# Designing a nanobody against a bacterial response regulator

The target is a bacterial response regulator with CheY-like receiver, AAA-type ATPase and DNA-binding domains.

Target sequence, which may cover just one domain: MAKIVIVDDSNADLKLMESILTSGSHTVTALNDPTLAEERIASEKPDLVMLDVVMPAKNGYEVLRGLKRNPVTKDLPVVLVSSKAADTDVRWGLRQGASEYITKPYTAEQVLAAVRKVVG

Starting nanobody, numbered sequentially along the chain: EVQLLESGGGLVQPGGSLRLSCAASGFTVEYSTMSWVRQAPGKGPEWVSAIRGSSGRTDYADSVKGRFTISRDNSKNTLYLQMNSLRAEDTAVYYCAKSKDGRRYEFEYRGQGTLVTVSS

Structure prediction before any mutation:
Amino acid sequence: MAKIVIVDDSNADLKLMESILTSGSHTVTALNDPTLAEERIASEKPDLVMLDVVMPAKNGYEVLRGLKRNPVTKDLPVVLVSSKAADTDVRWGLRQGASEYITKPYTAEQVLAAVRKVVG
Amino acid sequence: EVQLLESGGGLVQPGGSLRLSCAASGFTVEYSTMSWVRQAPGKGPEWVSAIRGSSGRTDYADSVKGRFTISRDNSKNTLYLQMNSLRAEDTAVYYCAKSKDGRRYEFEYRGQGTLVTVSS
Repeated sequence: MAKIVIVDDSNADLKLMESILTSGSHTVTALNDPTLAEERIASEKPDLVMLDVVMPAKNGYEVLRGLKRNPVTKDLPVVLVSSKAADTDVRWGLRQGASEYITKPYTAEQVLAAVRKVVG
Repeated sequence: EVQLLESGGGLVQPGGSLRLSCAASGFTVEYSTMSWVRQAPGKGPEWVSAIRGSSGRTDYADSVKGRFTISRDNSKNTLYLQMNSLRAEDTAVYYCAKSKDGRRYEFEYRGQGTLVTVSS
């Protein structure tokens, strides 16, 4: 059981991810607004962040960089979630400090396995 | 300047106990994912246990579950490993390590280690 924050500006994707994670007995806080994500994550003190990459107002890499600059959150594991599935996209995400990278479309098992890999 | 200084190792009989300490400076243990890693003579490194930064969640290798307890004292910026029911196969140099960017098995800093010998 882990405390997880998910960040995605798509309400449909938030609901899907939240459903999967709660089915795995995790506690979930869903954030629809990426511009407020860094502040909310710091105050929530989660074990893991599931972070969508493609978000027009503030993309997932901008959020990730902000988390890495803040001493309170810089060591917090982040799993990136993205429709960008090329090997170069995945390698770039991991190089930027993400702990894992999940491509869309995903299955419940892929999500839950990634969570187990990162937080045990 | 980051420093990790392990202590508390020594010679102990099988079934005995030891408590290892790791005094940290140059970063905040509370906000960091910290691990104990051990290396037996002539063997490669083996991950033993970790404690997550802000959440304080702990994880253990199967070989030590139920016998070892990782903990920290955030006011002293110090990491601990309580080792009980020690066995000969626990003989190793024990290192404390700080994770890079929350990655599970990638460490950016490691101490000099402290030797634990379990012998009749």

All structures and effects described here come from structure prediction, and none has been measured.

## The CDR2 and CDR3 loops

The first variant changes the binder's arginine 52 to phenylalanine in CDR2 and lysine 98 to aspartate in CDR3, and computed binding goes down. Neither it nor the starting nanobody docks reliably, so contacts cannot explain the drop.

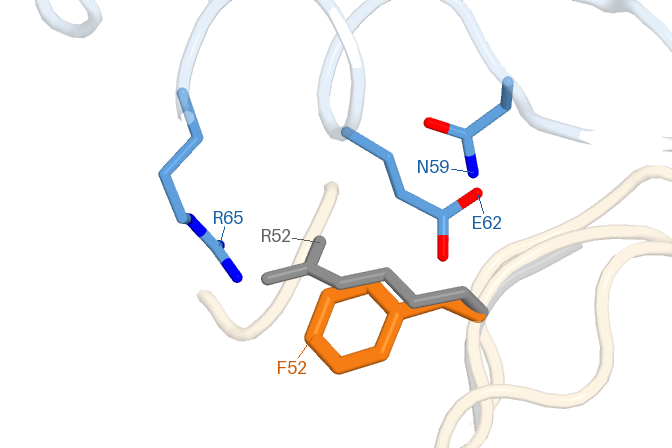
Arginine 52 to phenylalanine, with the old binder overlaid on the new pose, the old side chain gray, the new one orange, and target Asn59, Glu62 and Arg65 blue. Throughout, dashed lines are the polar contacts of just the one model drawn; the text counts only contacts that most of the models share.

Changing aspartate 101 to arginine in CDR3 lowers predicted affinity. The binder's placement is still too uncertain to interpret, and the starting sequence remains the working design.

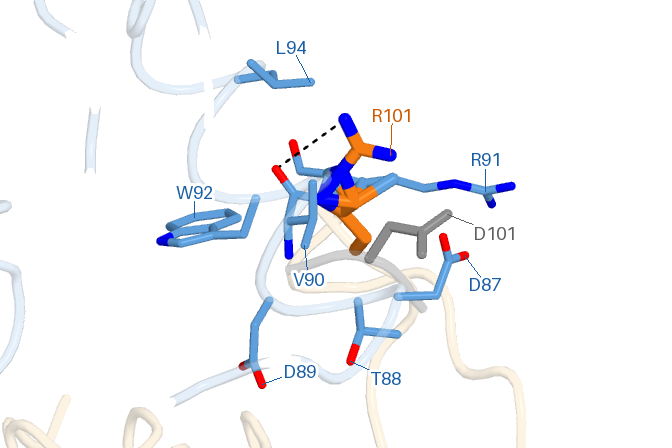
Aspartate 101 to arginine, with the old binder overlaid on the new pose near target Asp87, Asp89 and Trp92.

With aspartate 101 to asparagine, predicted affinity rises. A defined pose appears, in which binder Asn101 hydrogen bonds to target Lys68, rests against target Gly97, and uses its backbone to bond to target Asp75 and Ser99. Asparagine keeps aspartate's size but drops the charge and adds a hydrogen bond donor, which probably suits a spot near the target's acidic Asp75. This becomes the working design.

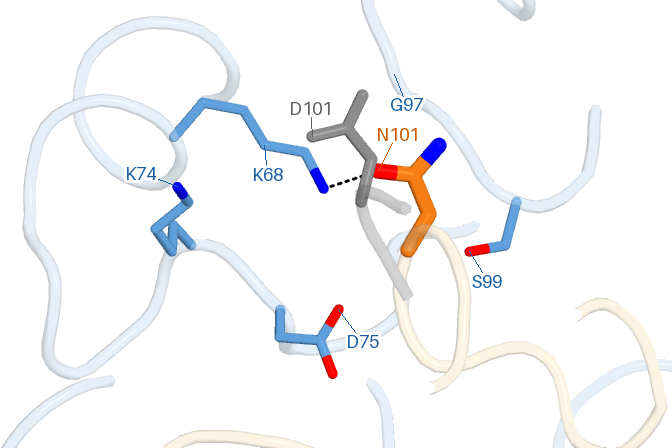
Aspartate 101 to asparagine, with target Lys68, Asp75, Gly97 and Ser99.

Taking asparagine 101 to glutamate sends computed binding down. The pose becomes uncertain again, even though an acid might be expected to pair with target Lys68. Since aspartate also does poorly, the position seems to disfavor negative charge.

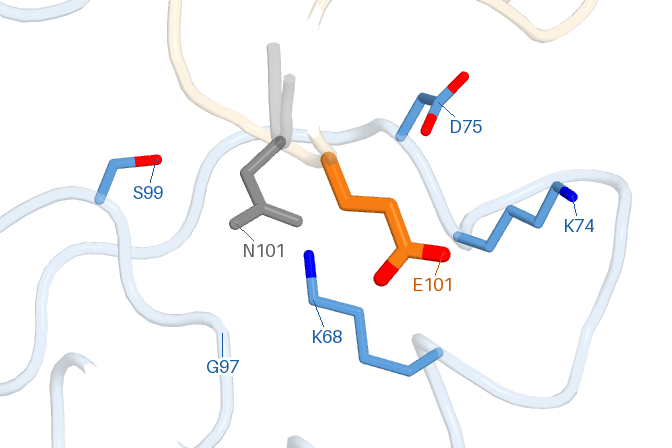
Asparagine 101 to glutamate, with target Lys68, Lys74 and Asp75.

## Around target Asp75 and Lys45

The next variant combines serine 32 to aspartate in CDR1 with serine 54 to arginine in CDR2, and predicted affinity falls. In the working design, binder Ser32 grazes target Asp75 and binder Ser54 lies against target Lys45. The variant has no dependable pose. Each substitution puts like charges together, so repulsion is plausible, though neither is tested alone.

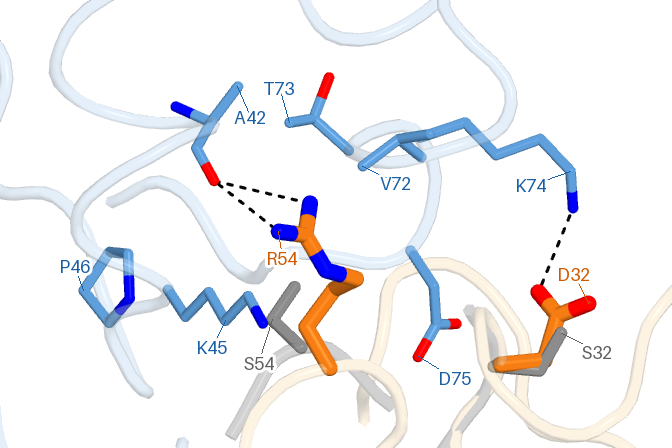
Serine 32 to aspartate and serine 54 to arginine, with target Lys45, Val72 and Asp75.

When CDR3 receives lysine 98 to glutamate and arginine 104 to leucine, computed binding goes down. Beforehand, binder Lys98 forms a salt bridge with target Asp75, while binder Arg104 hydrogen bonds to the backbone of target Val119 and touches target Gly120. Afterwards the docking is uncertain. Glutamate reverses a paired charge and leucine has no side-chain donor, so either could be responsible.

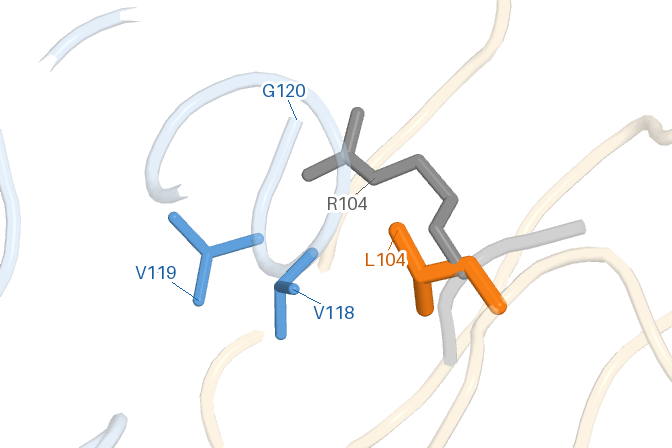
Arginine 104 to leucine, with target Val118, Val119 and Gly120.

Pairing threonine 33 to arginine in CDR1 with serine 54 to tyrosine in CDR2 raises predicted affinity. Binder Thr33 has a backbone hydrogen bond to target Asp75, whereas its replacement only brushes target Val119. Binder Tyr54 keeps the contact with target Lys45 and also reaches target Val72, lying against it and hydrogen bonding to its backbone.

Nearby, binder Ser32 gains a hydrogen bond to target Asp75, while the backbone of binder Gly102 loses one. Binder Arg52 gains a salt bridge with target Asp47 and a bond to the backbone of target Met1. The tyrosine's reach and flat surface may help, but the two effects cannot be separated. Both substitutions are carried forward.

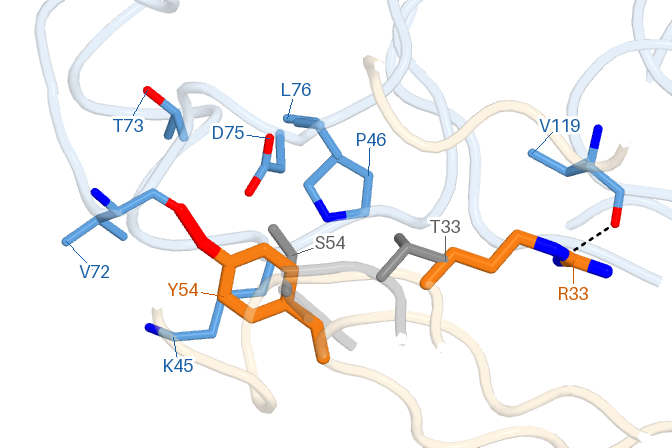
Threonine 33 to arginine and serine 54 to tyrosine, with target Lys45, Val72, Asp75 and Val119.

## Along CDR3

On changing asparagine 101 to tryptophan, predicted affinity falls sharply. In the working design, the asparagine hydrogen bonds to target Lys68 and the backbone of target Gly97, and its own backbone bonds to target Ser99. With tryptophan there is no reliable pose, which suggests the indole is too bulky for this polar site.

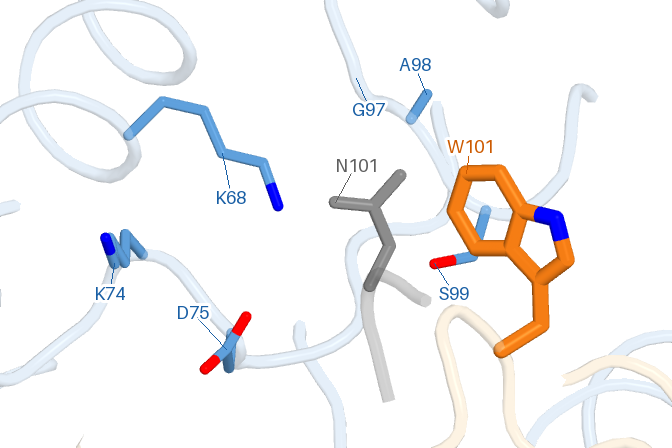
Asparagine 101 to tryptophan, overlaid on the earlier design's pose, with target Lys68, Gly97 and Ser99.

The substitution of phenylalanine 107 to tyrosine leaves computed binding about level. Neither ring makes lasting contact with the target, so the added hydroxyl has no evident partner there. Binder Arg104 loses a hydrogen bond to the backbone of target Arg116 at little apparent cost. The working design keeps Phe107.

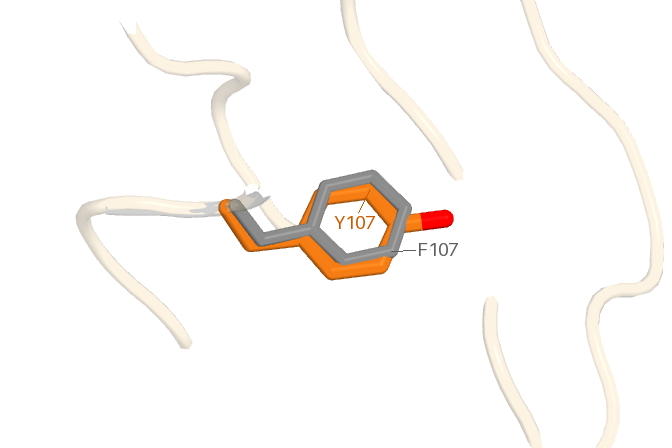
Phenylalanine 107 to tyrosine, with no target residue near enough to draw.

For arginine 104 to asparagine, computed binding goes down. The main-chain hydrogen bond with target Val118 survives, but the bond to the backbone of target Arg116 disappears, and packing shifts from target Gly120 to Val119. Arginine's length may fit this helix end better. The lost bond is unlikely to be the whole explanation, since the previous variant loses it too.

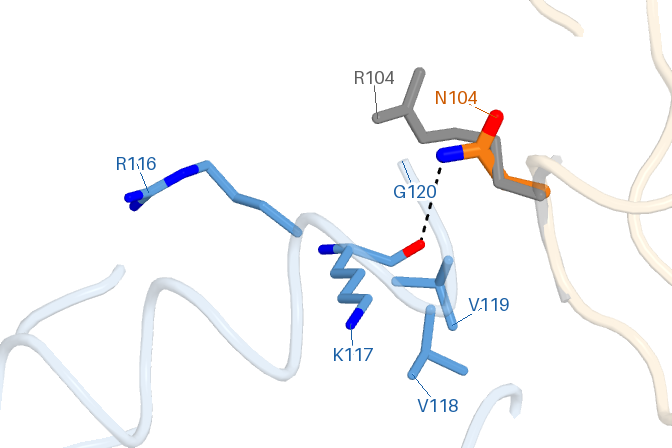
Arginine 104 to asparagine, with target residues Arg116 through Gly120.

## CDR1 and CDR2, near target Val72 and Asp47

Changing tyrosine 31 to histidine in CDR1 makes predicted affinity rise. The tyrosine rests on target Pro71 and Val72, while histidine keeps the Val72 contact and hydrogen bonds to the Pro71 backbone. The smaller ring probably places a donor within reach of that carbonyl. Binder Tyr54 loses its packing against target Val72, and binder Arg104 its bond to target Arg116, but His31 joins the working design.

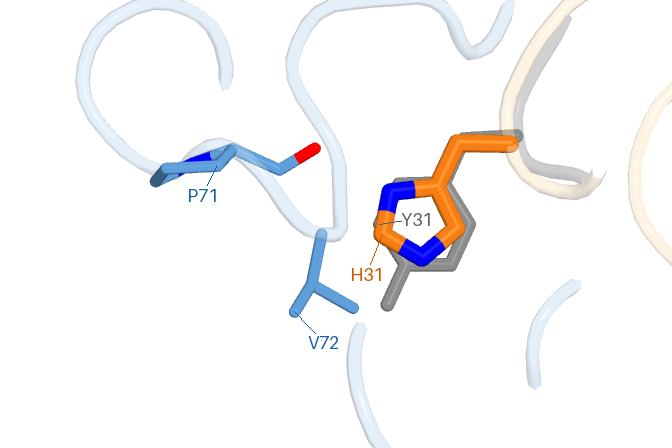
Tyrosine 31 to histidine, with target Pro71 and Val72.

With glycine 53 to alanine in CDR2, predicted affinity is essentially unchanged. Glycine just grazes target Asp47, and alanine adds only a glancing contact with target Leu76. Meanwhile binder Arg52 loses a hydrogen bond to the backbone of target Val119. The methyl group appears tolerated but is not kept.

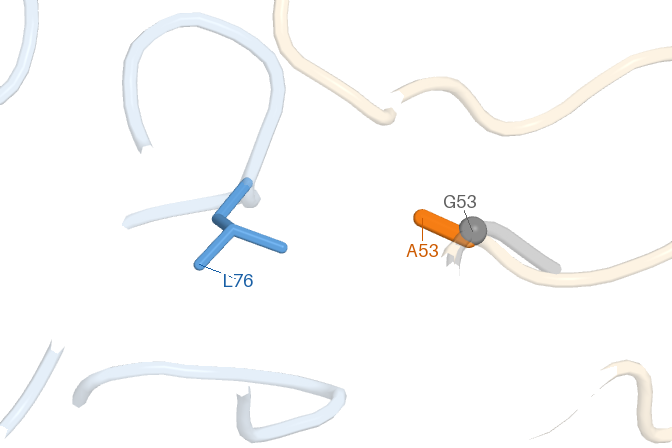
Glycine 53 to alanine, with target Leu76.

Further along CDR2, serine 55 to phenylalanine drives computed binding far down. The serine hydrogen bonds to target Asp47, and the variant no longer settles into a clear pose. A large nonpolar ring cannot replace that bond and may also crowd the carboxylate.

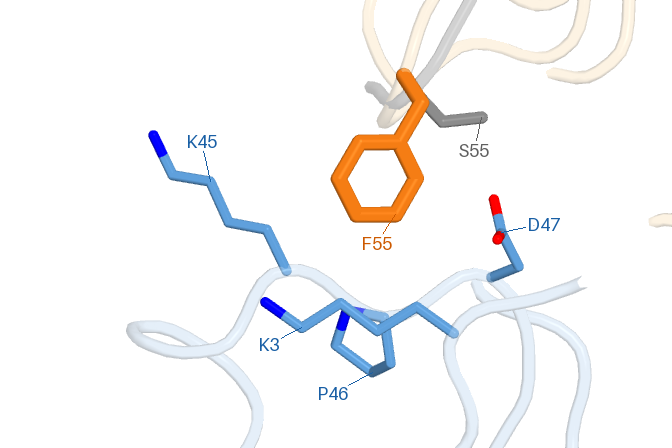
Serine 55 to phenylalanine, with target Lys3, Lys45, Pro46 and Asp47.

## From CDR2 back to CDR3

Combining tyrosine 54 to alanine with asparagine 101 to glutamate makes predicted affinity fall steeply. Alanine removes the side chain that lies against target Lys45 and Leu76 and bonds to the backbone of target Val72. Glutamate replaces the amide that bonds to target Lys68 and Gly97, and the pose becomes uncertain. Because glutamate is already unfavorable alone, the alanine's share is unknown.

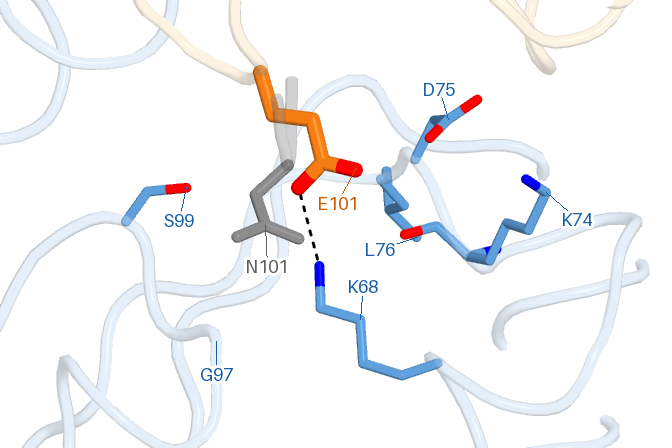
Asparagine 101 to glutamate, with target Lys68, Asp75, Leu76 and Gly97.

Trimming asparagine 101 to glycine brings computed binding down. The binder still docks and keeps its backbone bond to target Ser99, but the contacts with target Lys68 and Gly97 vanish. Binder Arg104 also loses its main-chain bond with target Val118. This suggests that asparagine contributes through its amide, beyond being small and uncharged.

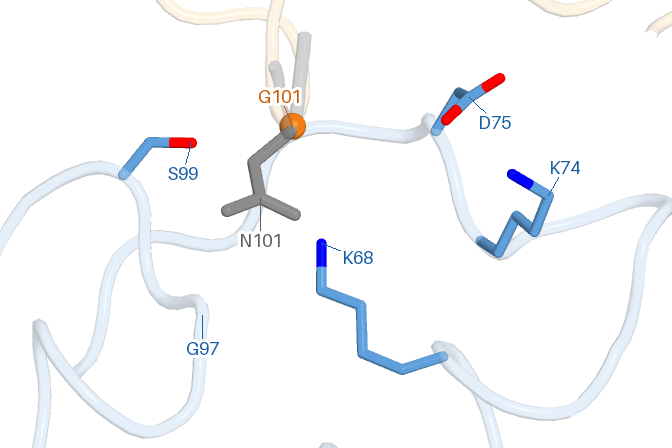
Asparagine 101 to glycine, with target Lys68, Gly97 and Ser99.

With tyrosine 105 to glycine in CDR3, computed binding goes up substantially. Neither residue holds a steady contact with the target, so the effect looks indirect. Binder Arg103 gains a salt bridge with target Glu100 and packs against target Lys117, despite their like charges. It gives up a bond to the backbone of target Ala98, and binder Arg52 loses its bond to target Val119. Glycine's flexibility may let the loop reposition Arg103. The substitution is kept.

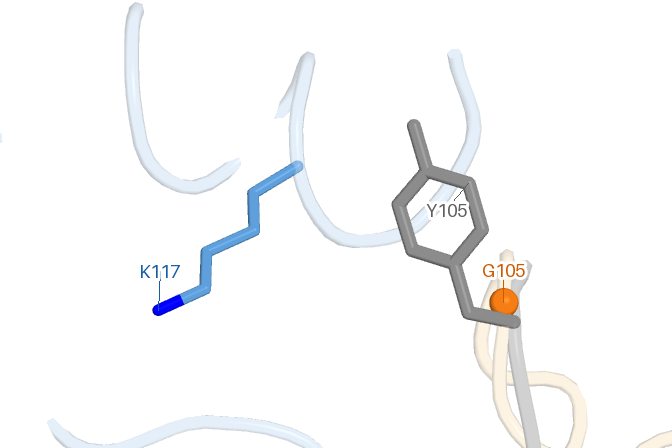
Tyrosine 105 to glycine, with target Lys117.

## The whole interface

The best design carries tyrosine 31 to histidine, threonine 33 to arginine, serine 54 to tyrosine, aspartate 101 to asparagine and tyrosine 105 to glycine. Its predicted affinity is far above that of the start, and its interface is modelled with confidence.

Final sequence: EVQLLESGGGLVQPGGSLRLSCAASGFTVEHSRMSWVRQAPGKGPEWVSAIRGYSGRTDYADSVKGRFTISRDNSKNTLYLQMNSLRAEDTAVYYCAKSKNGRRGEFEYRGQGTLVTVSS

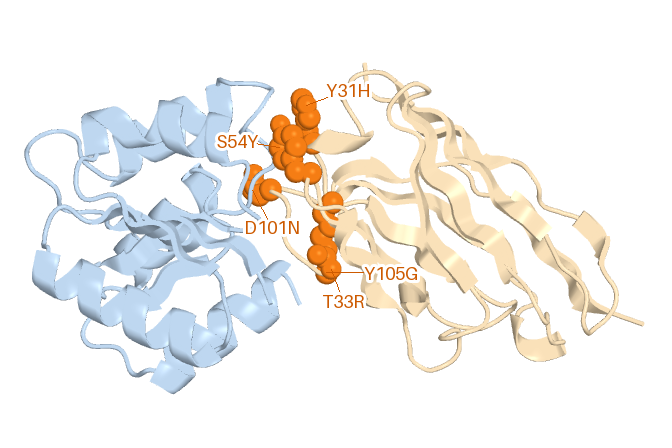
The final complex, with the target pale blue, the binder pale orange and the side chains that differ from the start as orange spheres.

In CDR3, the predictions favor a compact, neutral amide at binder position 101, facing target Lys68 and Gly97. Basic residues flank it, with binder Lys98 pairing with target Asp75 and binder Arg103 with target Glu100. The backbones of binder Gly102 and Arg104 bond to those of target Asp75 and Val118. Arginine is preferred to asparagine at binder position 104, and glycine is much preferred to tyrosine at 105.

In CDR1 and CDR2, they favor hydrogen bond donors. Binder His31, Arg33, Arg52 and Tyr54 reach the target backbone at Pro71, Val119, Met1 and Val72, respectively, although the benefit of Arg33 and Tyr54 is seen only as a pair. Small hydroxyl side chains at binder positions 32 and 55 meet target Asp75 and Asp47, and binder Arg52 also pairs with that Asp47.

The predictions argue against charge, bulk or a missing side chain at binder position 101, and against a large nonpolar ring at 55. More tentatively, since the evidence comes from paired substitutions, they disfavor acids facing target Asp75 and a positive charge facing target Lys45.